Interviewer: The target is a bacterial phosphoribosylanthranilate isomerase, with this sequence: MDPYAQQKLEVYKIANLKIMAVNLNNYYEIKDTLDKNGIDSILYGSLGASVYIGNFREFDDIDLLVDKDLVESRWPELKEIMTKEGFSVLDEKEHEFINSKGVKIAFAGNNVLERDRICTLDTGVVEIEKNGKKIRTITKDAFINAYLFSSTDGYRKEKRGRSDLDIVDSLRKLQ

The starting design is a 76-residue minibinder: SDEEDKEELQFLAILILVADAAVNEGNDERAERLLERIKELAKKLEGTPYAKQVKELVKIAVEIYKEYREQKRKRQ

Where do they meet?

Designer: Binder helices 1 and 3 lie against a target helix bearing Y4, Q7, V11, I14 and A15. Helix 1 also reaches the loop after it and strands carrying target S88, L90 and I98. Binder helix 2 offers charged side chains to target D91, K93 and E96. All structures and outcomes here are computed, and none is measured experimentally.

Interviewer: Each step mutates the working design, the best so far. Would I14P, in helix 1, outcompete the starting design for the target?

Designer: No, it is predicted to lose badly. Binder I14 rests against target A15, L17 and I98, whereas the proline variant cannot be placed reliably at all. Proline lacks the backbone NH a helix needs, so it probably distorts helix 1.

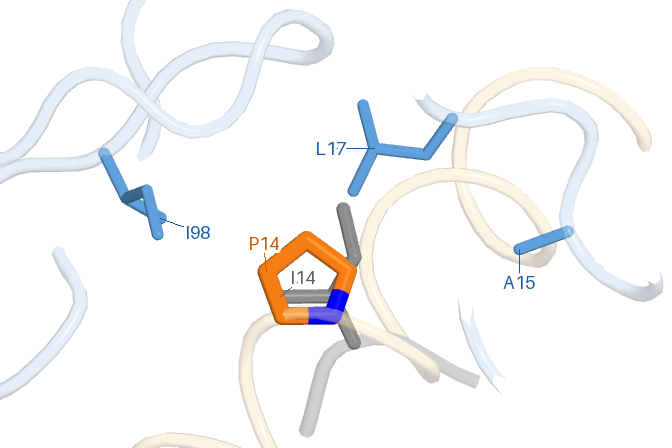
I14P beside target A15, L17 and I98, with the old side chain gray, the new one orange and target residues blue. Here and below, any dashes link polar atoms that lie close in one sampled model; the discussion ignores those that don't recur across predictions.

Interviewer: Categorise the predicted effect of L9M, also in helix 1: affinity-enhancing, reducing or neutral.

Designer: Affinity-enhancing, by prediction. The leucine touches target I14, while the methionine meets target A15. A longer, flexible hydrophobic chain may settle more easily against that helix. L9M joins the working design.

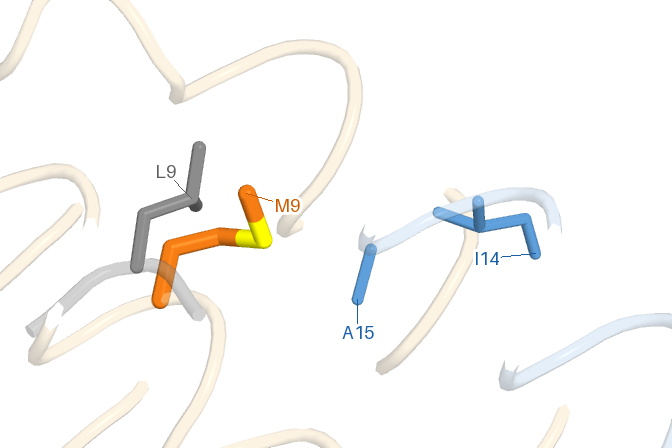
L9M with target I14 and A15.

Interviewer: Compare E67S with the working design: which is expected to bind more tightly?

Designer: Neither; they look equivalent. Binder E67, in helix 3, only grazes target Y4. Serine makes no lasting contact, though binder D20 now meets Y4. The position seems peripheral, and the glutamate stays.

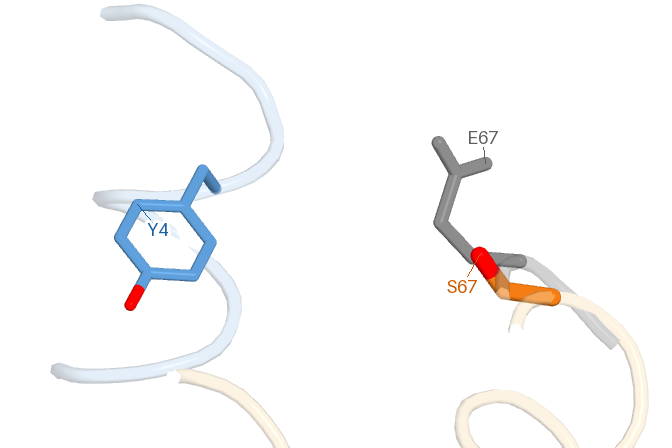
E67S with target Y4.

Interviewer: How does F11Y, in helix 1, fare?

Designer: It fares worse in the predictions. The phenylalanine lies against target S88, L90 and I98, but tyrosine meets target S100 instead, and the binder shifts. Salt bridges break between binder E29 and target K93, and between binder R30 and target D91 and E96. The added hydroxyl may not fit the original arrangement, so F11 stays.

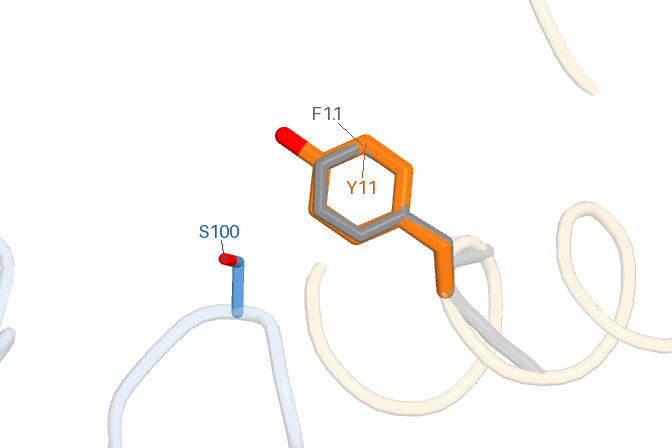
F11Y with target S100, the old binder laid onto the new pose.

Interviewer: Does E29I, in helix 2, make the binder stickier?

Designer: No, the prediction is less sticky. Binder E29 forms a salt bridge with target K93, while isoleucine finds no stable partner. It cannot complement the lysine's charge, which likely explains the loss. We keep E29.

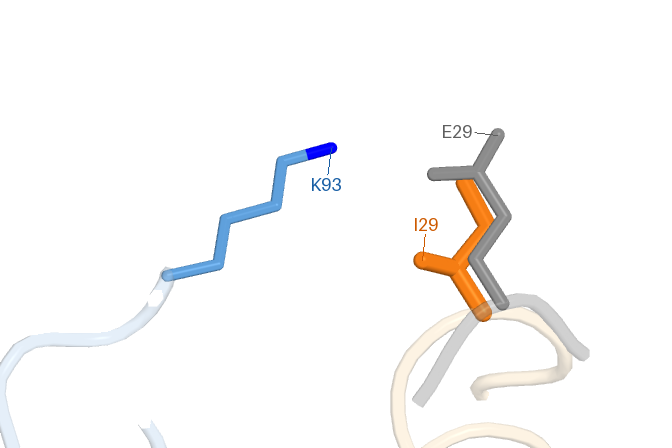
E29I with target K93.

Interviewer: Would I60A, in helix 3, outcompete the working design?

Designer: No, it would be expected to lose. The isoleucine covers target Q7, E10 and V11; alanine reaches only Q7. Binder D20 gains a hydrogen bond to target Y4, and binder E56 meets target E10, but these apparently cannot replace the lost nonpolar bulk. I60 remains.

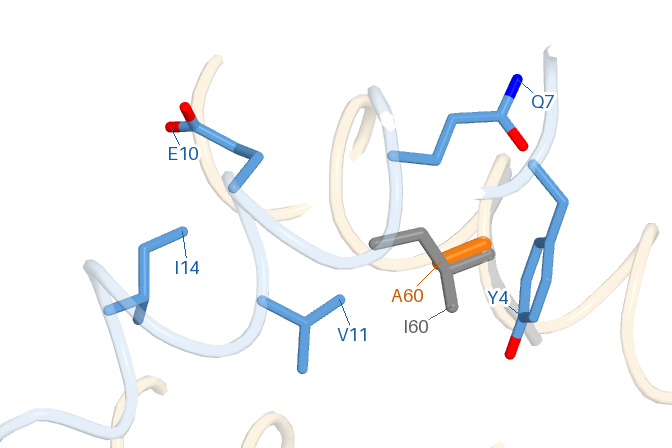
I60A with target Y4, Q7, E10, V11 and I14.

Interviewer: How would you categorise V18Y, in helix 1?

Designer: As affinity-enhancing in the model. Valine touches only target L90. Tyrosine keeps that contact and extends to target I98 and K104, while binder I14 gains contact with target A15. The ring probably covers strand surface beyond valine's reach, and a hydroxyl is tolerable near lysine. V18Y is carried forward.

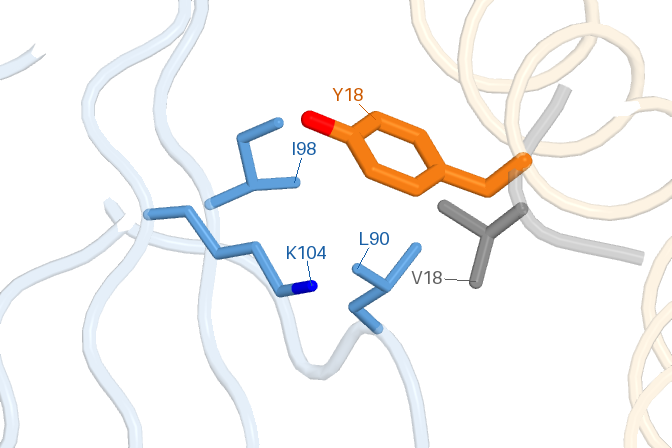
V18Y with target L90, I98 and K104.

Interviewer: Which is predicted to bind more tightly, the working design or Q10H, in helix 1?

Designer: The working design. Here the glutamine only brushes target I14, A15 and N16. Histidine sits against target A15 and hydrogen bonds to its backbone, but binder A13, I14 and I16 lose contact with target I14, A15 and V11, respectively. The ring may gain its own contact at its neighbours' expense. Q10 stays.

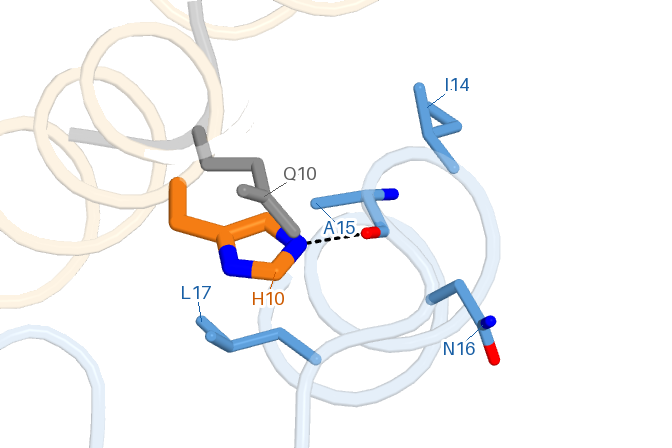
Q10H with target I14, A15, N16 and L17.

Interviewer: How does A13M, in the same helix, fare?

Designer: Worse, as modelled. Alanine fits against target I14 and A15, and methionine against target V11 and I14. Some contacts appear, including a hydrogen bond from binder D20 to target Y12, but binder M9, I14 and I16 lose theirs with target I14, L17 and V11, respectively. The helices may be too close here for a long side chain, so we keep alanine.

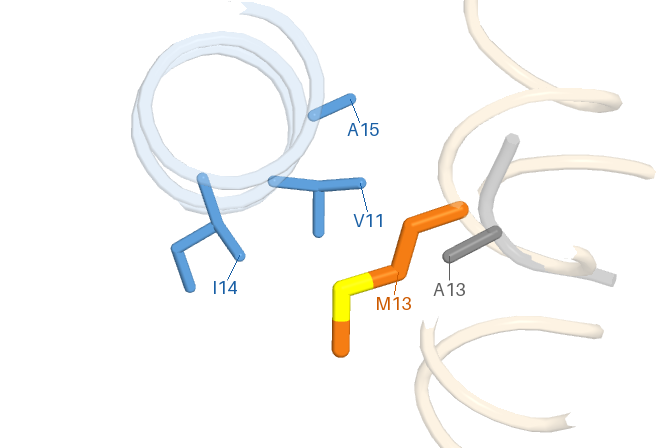
A13M with target V11, I14 and A15.

Interviewer: Does F11I make the binder stickier?

Designer: Yes, it is predicted to be much stickier. In this working design phenylalanine touches only target S88, while isoleucine adds target N99 and S100. Binder E7 and I14 also reach S100, and binder L15 meets target L90, although binder M9 loses target I14 and binder Y18 loses target I98. A compact side chain probably lets helix 1 nestle closer to the strands. F11I enters the working design.

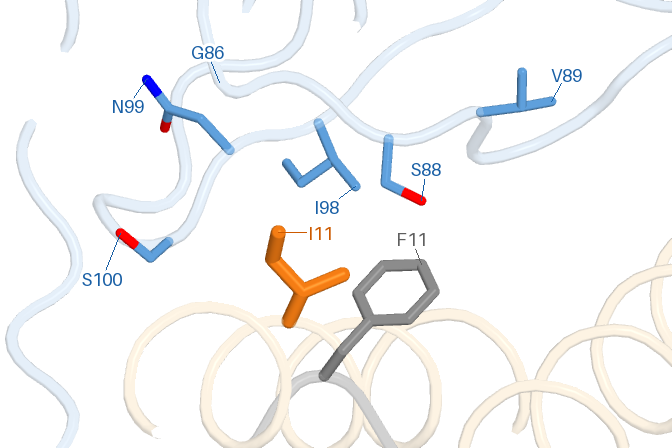
F11I with target G86, S88, V89, I98, N99 and S100.

Interviewer: On this new background, would Q10H outcompete the working design?

Designer: No, it would plausibly lose. The glutamine now hydrogen bonds to the backbone of target A15 and N16 and touches target L17 and S100. Histidine keeps most of that but drops the N16 bond, and binder R37 loses its bond to target S88. New contacts from binder I11 to target I98 and binder E67 to target Y4 do not compensate. A flexible amide seems to suit this loop better than a ring, and Q10 is retained.

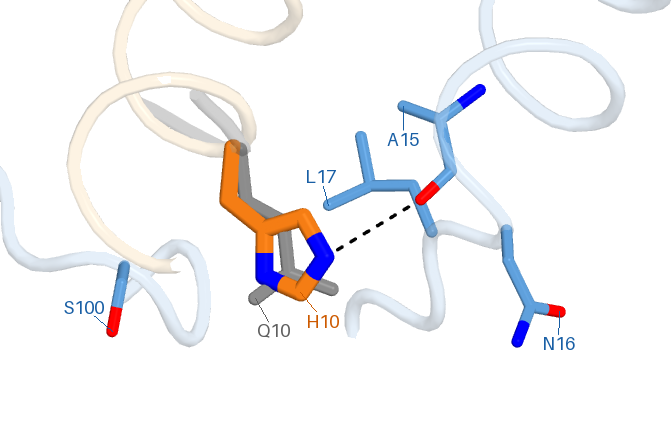
Q10H with target A15, N16, L17 and S100.

Interviewer: Which category does I14L fall into?

Designer: Affinity-neutral, by prediction. Both side chains contact target L17, I19, I98 and S100. Leucine adds target G102, while binder Y18 regains target I98 and binder E67 bonds to target Y4, with no net benefit. This largely hydrophobic patch seems to accept either shape. Isoleucine stays.

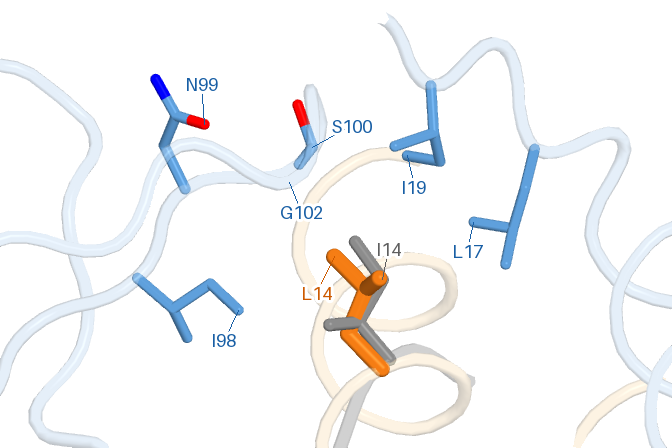
I14L with target L17, I19, I98, N99, S100 and G102.

Interviewer: Compare E56A, in helix 3, with the working design. Which should bind more tightly?

Designer: Neither; the predictions are about level. Glutamate and alanine both touch target I14, and binder D20 picks up a hydrogen bond to target Q7. The carboxylate probably contributes little beside a nonpolar residue. The mutation is not adopted.

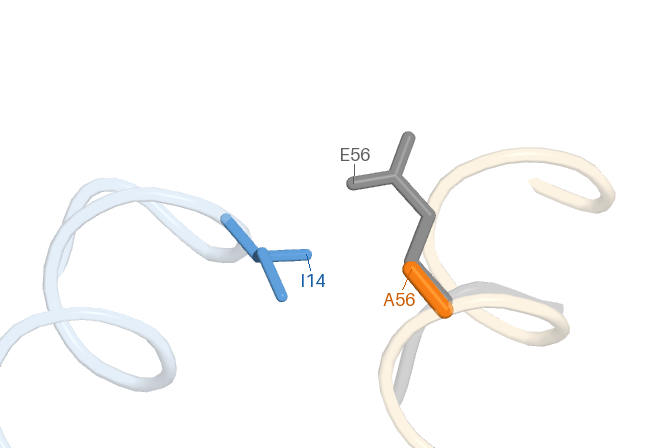
E56A with target I14.

Interviewer: Briefly, how does Y18W fare?

Designer: Far worse, computationally. Tyrosine lies against target L90 and K104, but tryptophan yields no trustworthy arrangement of the complex, so there are no new contacts to interpret. The double ring may be too bulky for a space that suits a single one. Y18 stays.

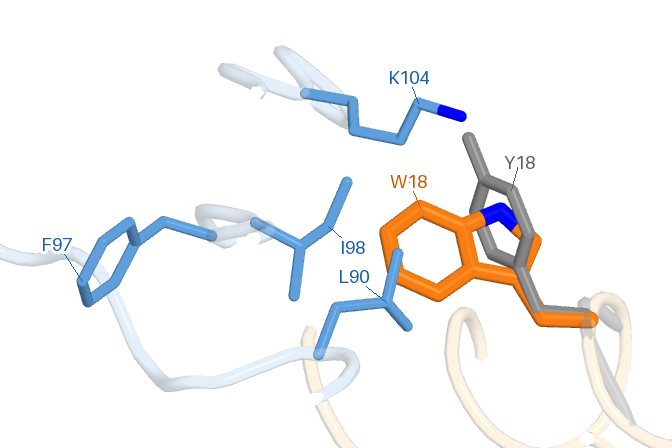
Y18W with target L90, F97, I98 and K104, the variant laid onto the earlier design's pose.

Interviewer: Is the binder stickier with L57F, in helix 3?

Designer: No, it is expected to be less sticky. Leucine spans target V11 and I14, while phenylalanine keeps only V11. Binder Q10 and L17 find new partners, but binder L17 loses target V11, binder I14 loses target L17, and binder R37 loses its bond to target S88. The rigid ring may disturb how the helices fit together. We keep leucine.

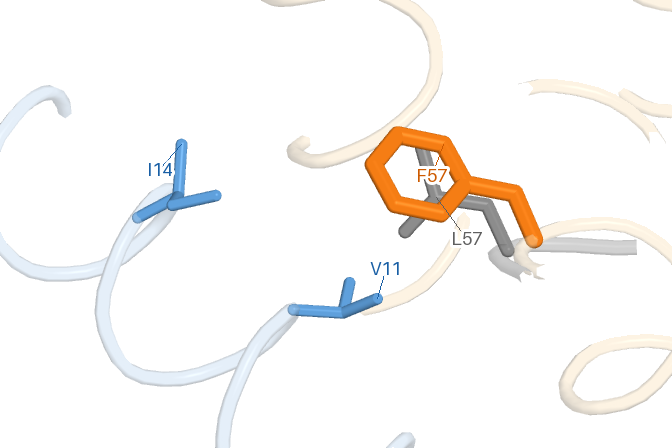
L57F with target V11 and I14.

Interviewer: Would I11L outcompete the working design?

Designer: No, it is predicted to lose by a wide margin. Isoleucine sits against target S88, N99 and S100, whereas leucine merely skims target S88 and I98. Binder I14 and L17 now reach target M20, but binder L15 and L34 lose target L90, and binder R33 no longer rests against target K93. The two residues are isomers, so shape is the likely cause: isoleucine branches nearer the backbone. I11 stays.

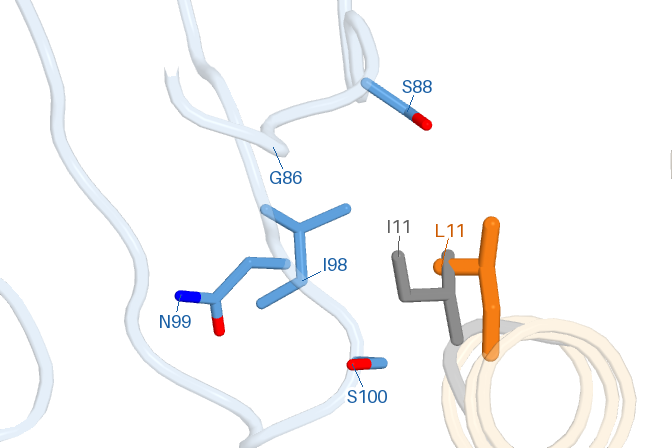
I11L with target G86, S88, I98, N99 and S100.

Interviewer: How do you categorise E29Y?

Designer: As strongly affinity-reducing in the model. Tyrosine touches target K93 but cannot replace the salt bridge. Binder R33 also loses its bridge to target D91, and binder L15 loses target L90, although binder M9 and Y18 regain target I14 and I98. Together with E29I, this suggests that the negative charge matters. E29 remains.

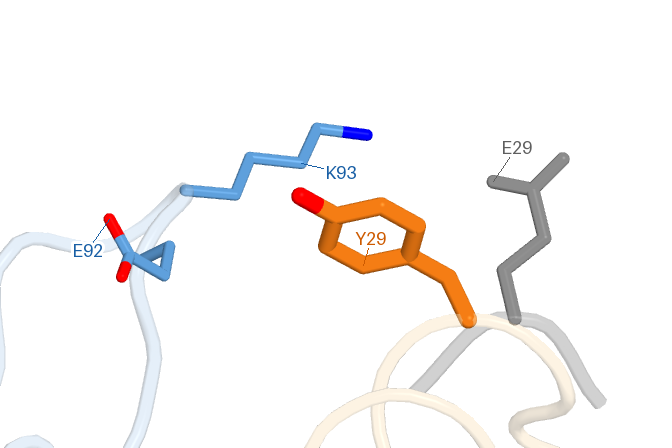
E29Y with target E92 and K93.

Interviewer: Which is predicted to bind more tightly, I60D or the working design?

Designer: The working design, so I60 stays. Aspartate touches and hydrogen bonds to target Q7 but gives up isoleucine's contacts with target E10 and V11. Its charge may also be unwelcome near E10. As with alanine, losing nonpolar coverage seems costly.

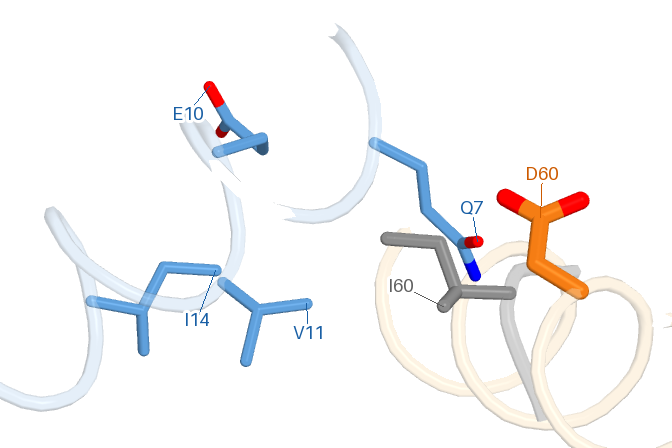
I60D with target Q7, E10, V11 and I14.

Interviewer: Which design is best overall?

Designer: The one carrying L9M/F11I/V18Y. It is predicted to bind far better than the start, and its interface is modelled with confidence. Its sequence is: SDEEDKEEMQILAILILYADAAVNEGNDERAERLLERIKELAKKLEGTPYAKQVKELVKIAVEIYKEYREQKRKRQ

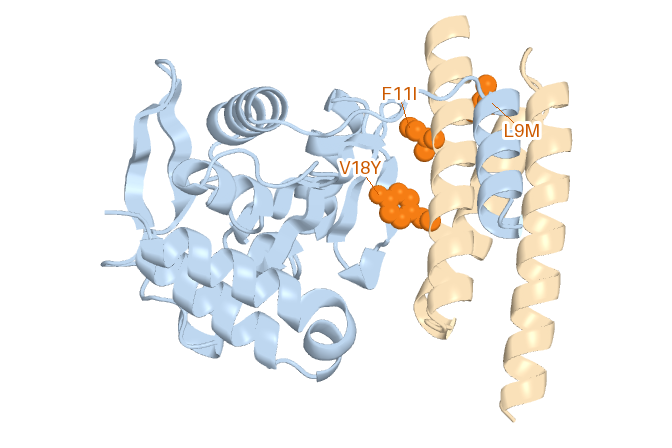
The whole final complex, with the target pale blue, the binder pale orange and side chains that differ from the start as orange spheres.

Interviewer: What does this target want from a binder?

Designer: The predictions favor a closely fitted, mostly hydrophobic helix 1. That means isoleucine at binder position 11 against target S88, N99 and S100, isoleucine or leucine at 14 against target L17, I19 and I98, and tyrosine at 18 over target L90 and K104. They also prefer methionine at 9, a small alanine at 13, and glutamine at 10 to bond with the target backbone.

In helix 2, they favor a negative charge at binder position 29 facing target K93, alongside binder R30 and R33, which pair with the target's acidic residues. In helix 3, they favor aliphatic L57 and I60 around target V11, while binder positions 56 and 67 look tolerant.

They disfavor proline at binder position 14, histidine at 10, leucine or aromatics at 11, extra bulk at 13 or 57, tryptophan at 18, uncharged replacements at 29, and small or charged residues at 60.